User: What surface does this nanobody cover on its target, a peptidoglycan-binding domain-containing protein from Streptomycetaceae?

Target: MRTLFTGITRKAGIAVAAAGIATGIMAGTATASTSAGWIGPGQTNNSHGVWCVQAAINASPVPTPILDEDGRYGSKTEAGIKAFQKYYHLTTNGKADGIVGPKTGNKVWDLDDNSTYCYTYVPTTY

Starting nanobody: QVQLQESGGGLVQAGGSLRLSCTYSGQTFRFSYRGWFRQAPGKERETVATISGAGNRIQYADAVKGRFTISRDNAKDTVYLEMNSLKPEDTAVYYCASLRMSRGELVAINWGQGTQVTVSS

Folding the sequences together gives this model.
């Protein structure tokens, strides 16, 4: 019973966790984040995930122009992602790549207060 | 769903102070922009102040600059409006709202029920 859902104890607002540790079974609930499409140049750019990224950047203290929260990926959103990555040190070899994979996605989801909606559409390691 | 609840309104003498609070309940949009708006009888609802999720971007209407202060406490999911040096012209129903950026403007997506502020001479 204290399985993946409660054993991880992110239960304050979170649904069910996976069977293994970070990737276990969630009885069909919040598993989509580990398989969620990435966001960035040449990526899936699901509009719900893009919206979650835009909202998180706007909620953040990152000194970048406020993004329209329209779920559409474009050069302004890309620039916002790069600024976000630089601010939070989410770079690879010192470069912000503008791609929201699991590492950047973890911070996005944190700023979305671990919402179950954005968990579905933003890649994370959880 | 999302709910916003204002409190702290009431009757106050000119020159006095009030502090409004607005508590957010919901599982999404907790760190979106918040705003205070007001509507006097026979007038259109107008923006009073807005604040970003992190609290680092704040705007005020000219009529309230220097007298009102917006702030937020994200641990309590609450946004505040500290109103000082109140004038009879500040009499209105005050609403809080959650906002999103759309087409270069902050637009309200959820509204509270409002709280009456009455400033007597």
């Amino acid at each position: 019973m204290r399985t993946l859902f409660t054993g991880i104890t992110r239960k304050a607002g979170i649904a069910v966790a996976a069977a293994g540790i970070a990737t276990g079974i969630m009885a069909g609930t919040a598993t989509a984040s580990t398989s969620a499409g990435w966001i960035g140049p040449g990526q899936t750019n699901n509009s719900h995930g893009v919206w979650c990224v835009q909202a998180a950047i706007n909620a953040s203290p990152v000194p970048t122009p406020i993004l329209d929260e329209d779920g559409r990926y474009g050069s302004k959103t890309e620039a916002g992602i790069k600024a976000f990555q630089k601010y939070y040190h989410l770079t690879t070899n010192g470069k912000a790549d503008g791609i929201v994979g699991p590492k950047t996605g973890n911070k996005v989801w944190d700023l979305d207060d671990n919402s179950t909606y954005c968990y579905t559409y933003v890649p994370t390691t959880y | 769903q999302v709910q916003l609840q204002e409190s702290g309104g009431g009757l106050v003498q000119a020159g006095g102070s009030l502090r409004l609070s607005c508590t957010y309940s919901g599982q999404t949009f907790r760190f979106s922009y918040r705003g205070w708006f007001r509507q006097a009888p026979g007038k259109e609802r107008e923006t009073v102040a807005t604040i970003s999720g992190a609290g680092n971007r704040i705007q005020y209407a000219d009529a309230v600059k220097g007298r009102f202060t917006i702030s937020r406490d994200n641990a309590k999911d609450t946004v505040y409006l500290e109103m000082n040096s109140l004038k009879p012209e500040d009499t209105a129903v005050y609403y809080c709202a959650s906002l999103r950026m759309s087409r270069g403007e902050l637009v309200a997506i959820n509204w509270g029920q409002g709280t009456q502020v009455t400033v007597s001479s």

Model: It covers a helix and the following loop, from the target's Trp51 to Glu69, plus a patch around Asp113, a surface of hydrophobic side chains, acids and exposed backbone. Numbering is sequential along each chain, without an antibody scheme. All structures and binding changes here are computed predictions, unconfirmed by measurement. Each mutant is compared with the template, the best design so far.

User: What does M101S do in CDR3?

Model: It is predicted to weaken binding. Methionine lies against the target's Ile66, Leu67 and Asp68 and pairs backbones with Glu69. The mutant has no reliable pose, perhaps because serine is too small to cover that stretch.

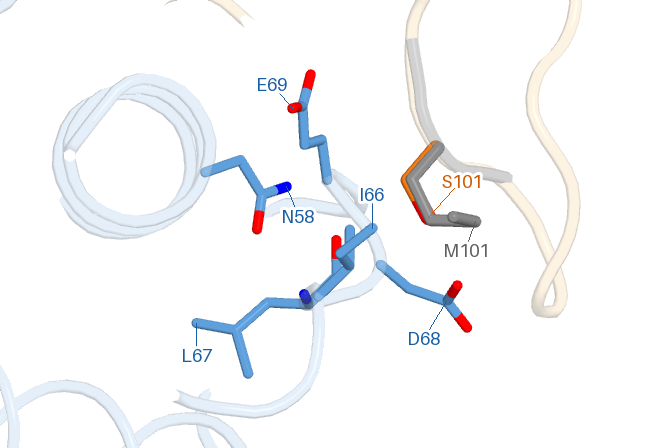
M101S near target Ile66 to Glu69, with the old side chain gray, the new one orange and target residues blue. The close-ups each come from a single predicted structure, whose polar contacts are dashed; the text goes by what most predictions agree on, which may be fewer bonds.

User: And S102K with R103I, just beyond it?

Model: This mutant underperforms in silico. Ser102 only grazes the target's Asp68, which Arg103 hydrogen-bonds through its backbone. With no dependable new pose, the cause is unclear.

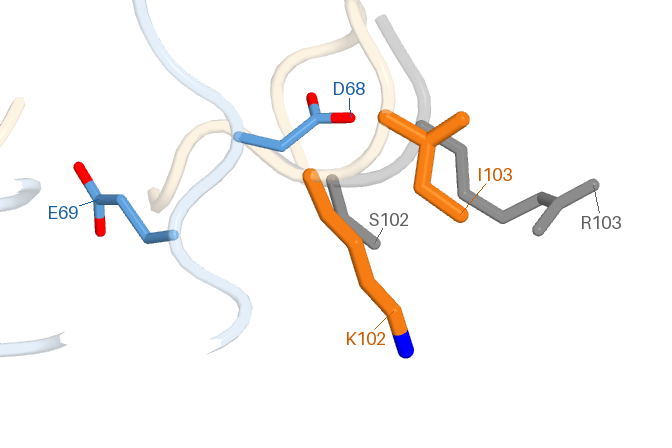
S102K and R103I beside target Asp68 and Glu69.

User: How about S32R in CDR1 with S52N in CDR2?

Model: They are predicted to improve binding, and both enter the template. Neither serine has a steady contact, whereas Arg32 forms a salt bridge with the target's Glu69 and Asn52 hydrogen-bonds to its Ser60 backbone. The pose shifts, taking the binder's Arg57 off target Ile66. Either change could drive the gain.

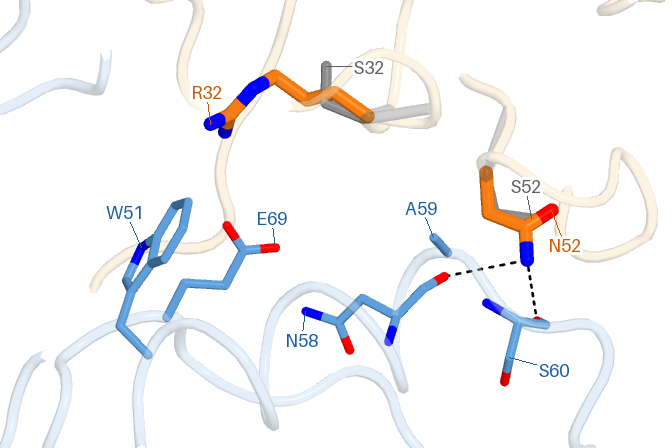
S32R and S52N with target Ser60 and Glu69.

User: What if those positions change again, to R32L and N52E?

Model: The mutant is predicted to bind far more weakly and has no trustworthy pose. Leucine cannot form the salt bridge, and glutamate lacks asparagine's hydrogen-bond donor, so either may be responsible.

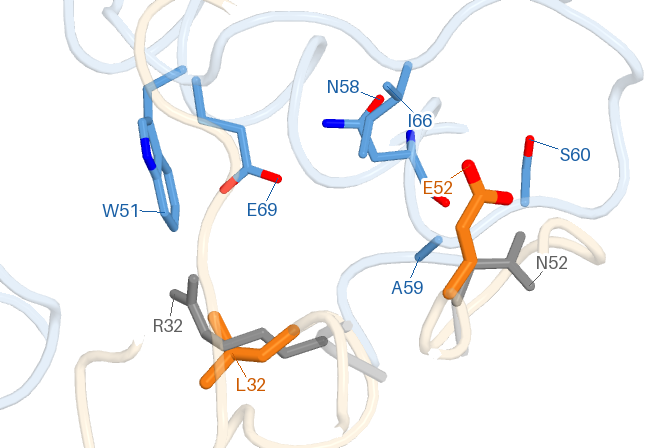
R32L and N52E near target Ser60 and Glu69.

User: What about N56H in CDR2 with R103K?

Model: Together they are predicted to be very harmful. Asn56 rests on the target's Pro61 and bonds to its backbone, while Arg103 holds target Asp68. No clear pose emerges, though histidine's ring may fit poorly.

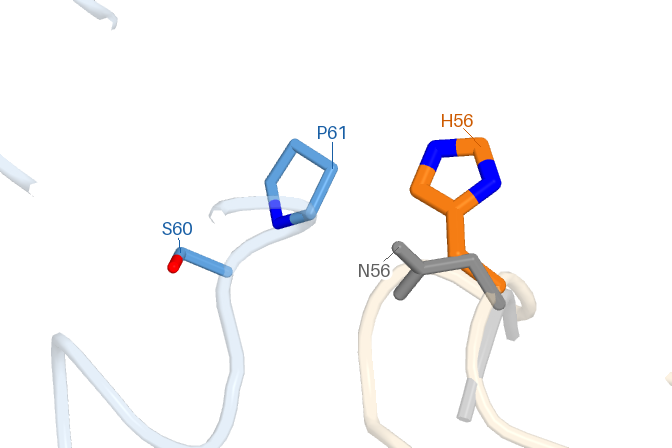
N56H beside target Ser60 and Pro61.

User: And R57K in CDR2?

Model: It is predicted to be harmless, with no real gain, so the template stands. Arginine bonds to the target's Thr64 backbone and lysine to that of Val62, apparently an even trade.

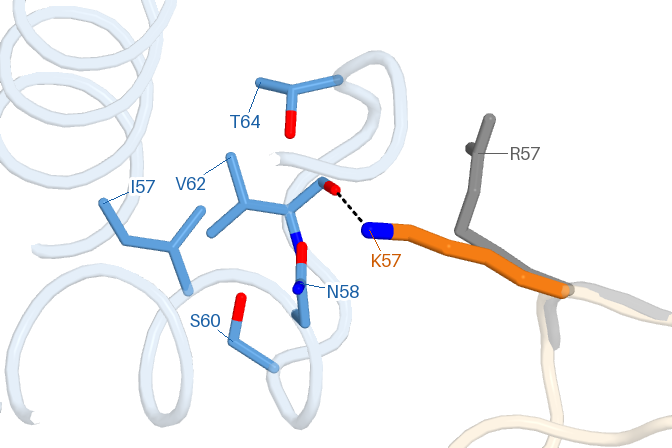
R57K with target Val62 and Thr64.

User: How does F31L fare in CDR1?

Model: It outperforms in silico and is kept. Phenylalanine sits against the target's Asp113, but leucine, in a shifted pose, meets its Leu111, probably a better partner for a nonpolar side chain.

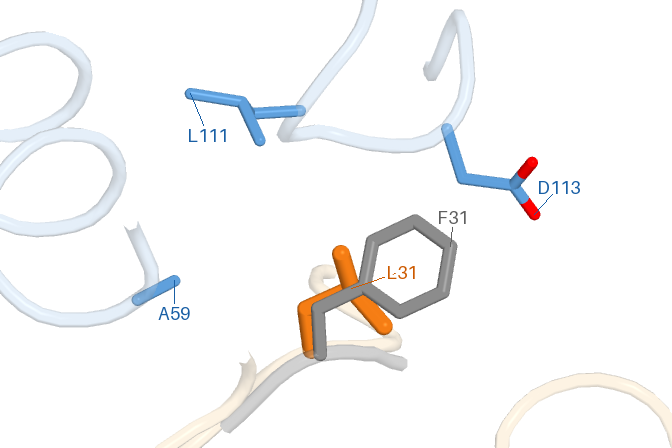
F31L with target Leu111 and Asp113.

User: What happens with N52R?

Model: It is predicted to impair binding severely. Asparagine bonds to the target's Ser60 backbone, while the mutant finds no convincing pose. Arginine can donate hydrogen bonds too, so its bulk or charge is the likelier problem.

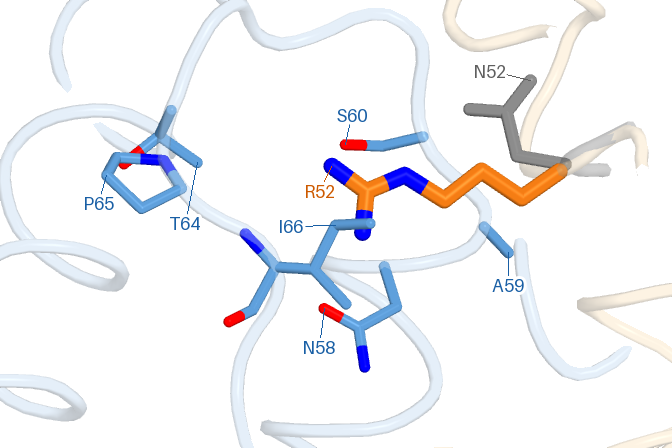
N52R near target Asn58, Ala59 and Ser60.

User: And R100S in CDR3?

Model: This mutant is predicted to bind more tightly and becomes the template. Arginine bonds to the backbone of the target's Glu69, and serine also hydrogen-bonds to that residue. The pose adjusts, bringing the binder's Thr28 onto target Tyr117. A small hydroxyl side chain may allow closer seating.

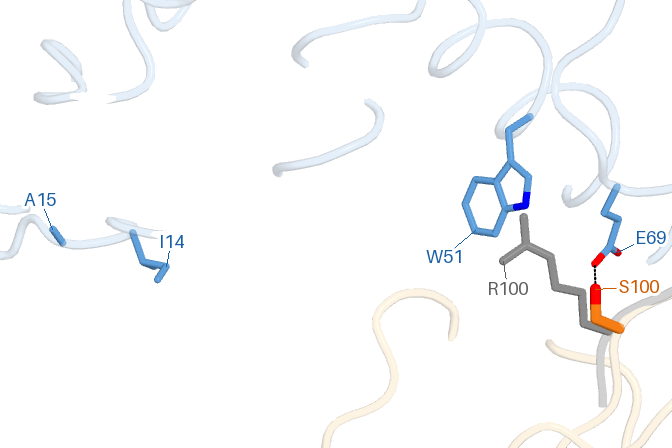
R100S with target Trp51 and Glu69.

User: What does G53D do in CDR2?

Model: It is predicted to weaken binding greatly. Glycine just brushes the target's Ala59, and the mutant has no reliable pose. There may be no room for a side chain, especially a charged one.

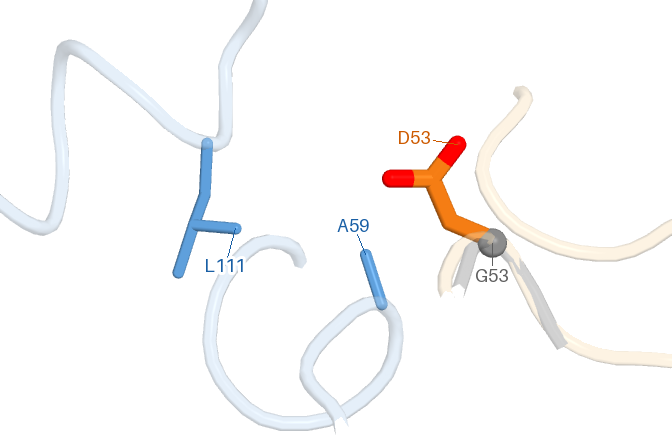
G53D near target Ala59 and Leu111.

User: How about N52P with R57L?

Model: The pair underperforms badly in silico, leaving no dependable pose. In the template, Asn52 bonds to the target backbone at Asn58 and Ser60, and Arg57 at Val62 and Thr64. Neither new side chain can donate such bonds, a plausible cause.

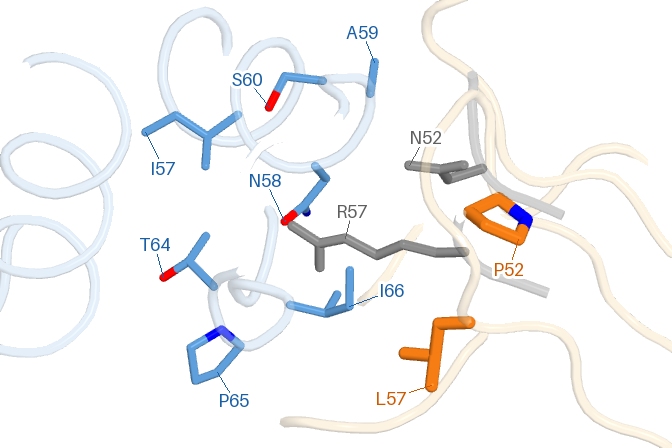
N52P and R57L near target Asn58, Ser60 and Thr64.

User: And F29V in CDR1 with R57Y?

Model: They are predicted to impair binding sharply. Valine keeps phenylalanine's contacts with the target's Trp51, Ala55 and Asp112 but misses Cys118. Tyrosine keeps the bond to target Val62 but drops Thr64, and the binder's Asn52 releases target Asn58. Both patches thin out, so neither change can be singled out.

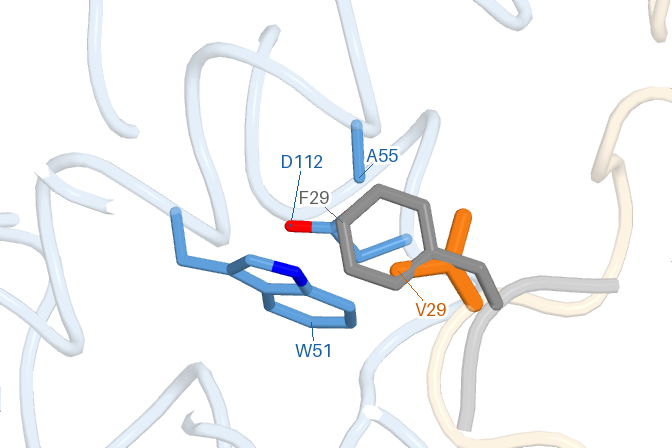
F29V with target Trp51, Ala55 and Asp112.

User: What about L31P with Y33F, both in CDR1?

Model: The mutant is predicted to bind much more weakly. Proline loses the target's Leu111, while phenylalanine covers its Asn58 and Ile66 as tyrosine does. As the pose shifts, the binder's Arg32 trades its salt bridge for contact with target Ala59, and Arg57 reaches target Ile66, but Thr28 and Phe29 lose target Tyr117 and Ala55, respectively. Proline may distort the loop, though it is not tested alone.

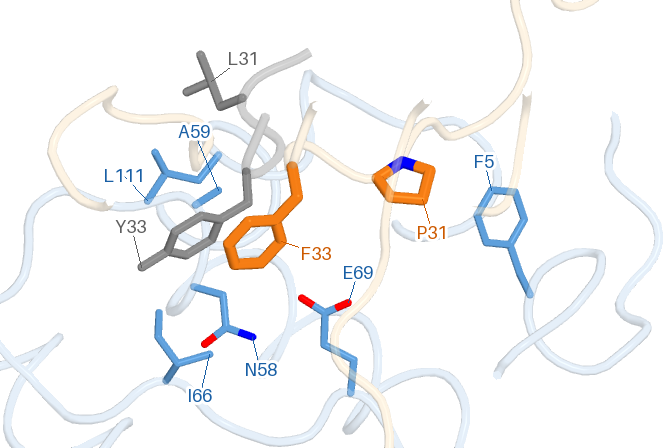
L31P and Y33F with target Asn58, Ile66 and Leu111.

User: How does R57Q do?

Model: It is predicted to be highly harmful. Arginine's bonds to the target's Val62 and Thr64 disappear, and glutamine merely skims its Ile66 in an altered pose. A shorter, neutral side chain seems unable to hold this loop.

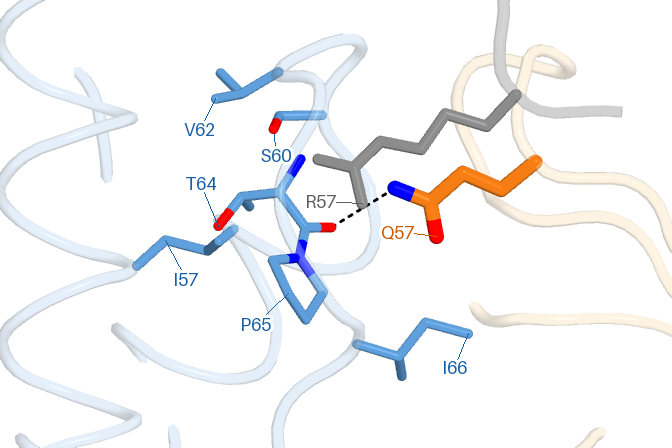
R57Q with target Val62, Thr64 and Ile66.

User: And Y33I with R57K?

Model: They are predicted to strengthen binding, and both are carried forward. Isoleucine keeps tyrosine's contact with the target's Ile66 but gives up Asn58. Lysine retains both of arginine's bonds, adds one to the target's Ile57 backbone and lies against Ile66. The pose moves, with the binder's Phe29 exchanging target Ala55 for Ser115 and Thr28 leaving target Tyr117. R57K alone makes little difference on an earlier template, so the smaller residue 33 may help lysine settle.

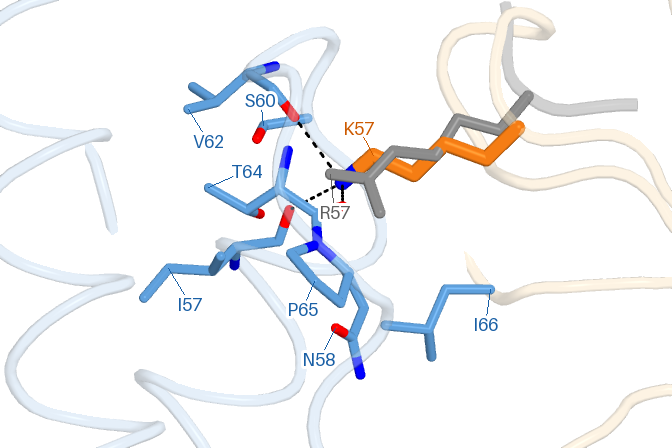
R57K with target Ile57, Val62, Thr64 and Ile66.

User: What about N52K with G53D?

Model: This mutant underperforms heavily in silico and has no credible pose. It replaces the asparagine bonded to the target's Asn58 and Ser60 and may crowd its Ala59. G53D is already damaging alone, so lysine's share is unknown.

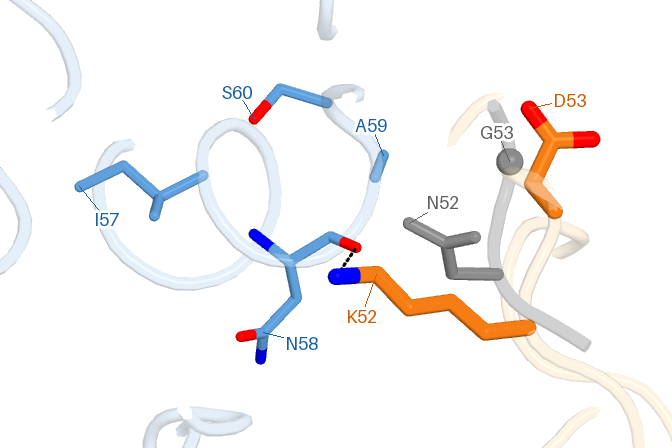
N52K and G53D near target Asn58, Ala59 and Ser60.

User: What does R30Q do in CDR1?

Model: It is predicted to leave binding about the same, and the template keeps arginine. Glutamine still rests on the target's Asp113 without arginine's salt bridge, suggesting that this charge pair adds little.

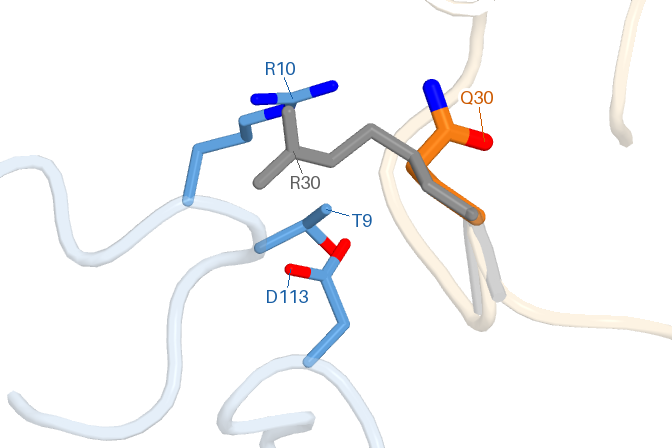
R30Q with target Asp113.

User: And R32Y?

Model: It is predicted to weaken binding drastically. Tyrosine loses the salt bridge with the target's Glu69 and finds no steady partner. The pose shifts, pulling the binder's Phe29 off target Trp51, Ser115 and Cys118, so Arg32 probably helps position CDR1.

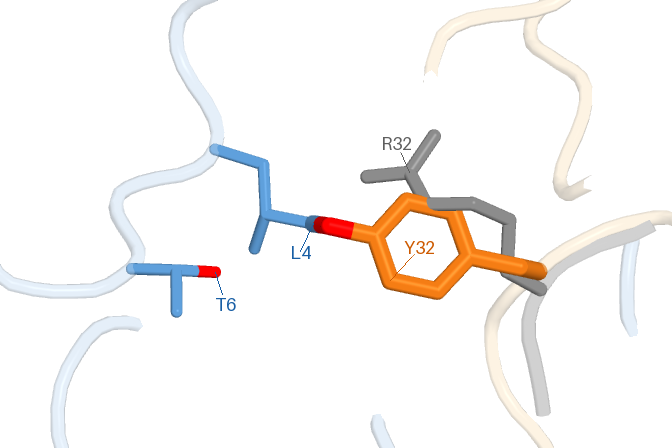
R32Y with target Leu4 and Thr6.

User: Which design comes out best, and what does this target want?

Model: The best carries F31L, S32R, Y33I, S52N, R57K and R100S. It is predicted to bind far more tightly than the start, with a confidently modelled interface.

Final nanobody: QVQLQESGGGLVQAGGSLRLSCTYSGQTFRLRIRGWFRQAPGKERETVATINGAGNKIQYADAVKGRFTISRDNAKDTVYLEMNSLKPEDTAVYYCASLSMSRGELVAINWGQGTQVTVSS

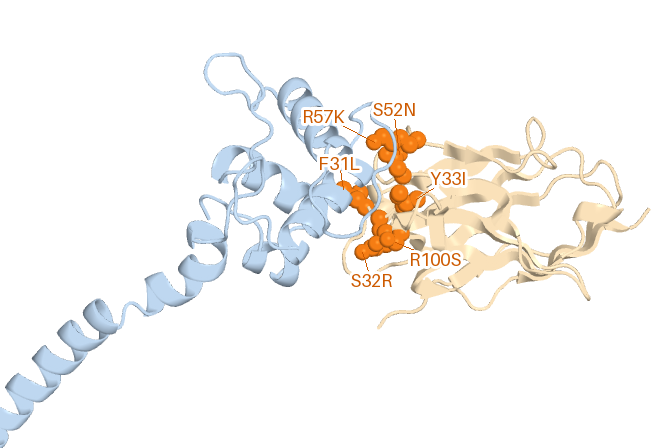
The final complex, with the target pale blue, the binder pale orange and side chains that differ from the start as orange spheres.

The predictions favor hydrogen-bond donors facing the target's backbone from Ile57 to Thr64: a compact asparagine at binder position 52, lysine or arginine at 57, and probably Asn56. Target Glu69 is best met by the binder's Arg32 and Ser100, whereas the charge at binder position 30 appears optional.

They also favor hydrophobic cover, with the binder's Phe29 on target Trp51, Leu31 on target Leu111, and Ile33 and Met101 on target Ile66, although the choices at 29 and 33 rest on paired changes.

In the binder, they argue against shrinking Met101, putting aspartate in place of Gly53, long or charged residues at 52, and uncharged replacements for Arg32 or Lys57. Proline at 31 or 52 and changes to Arg103 also look risky, though these appear only in pairs.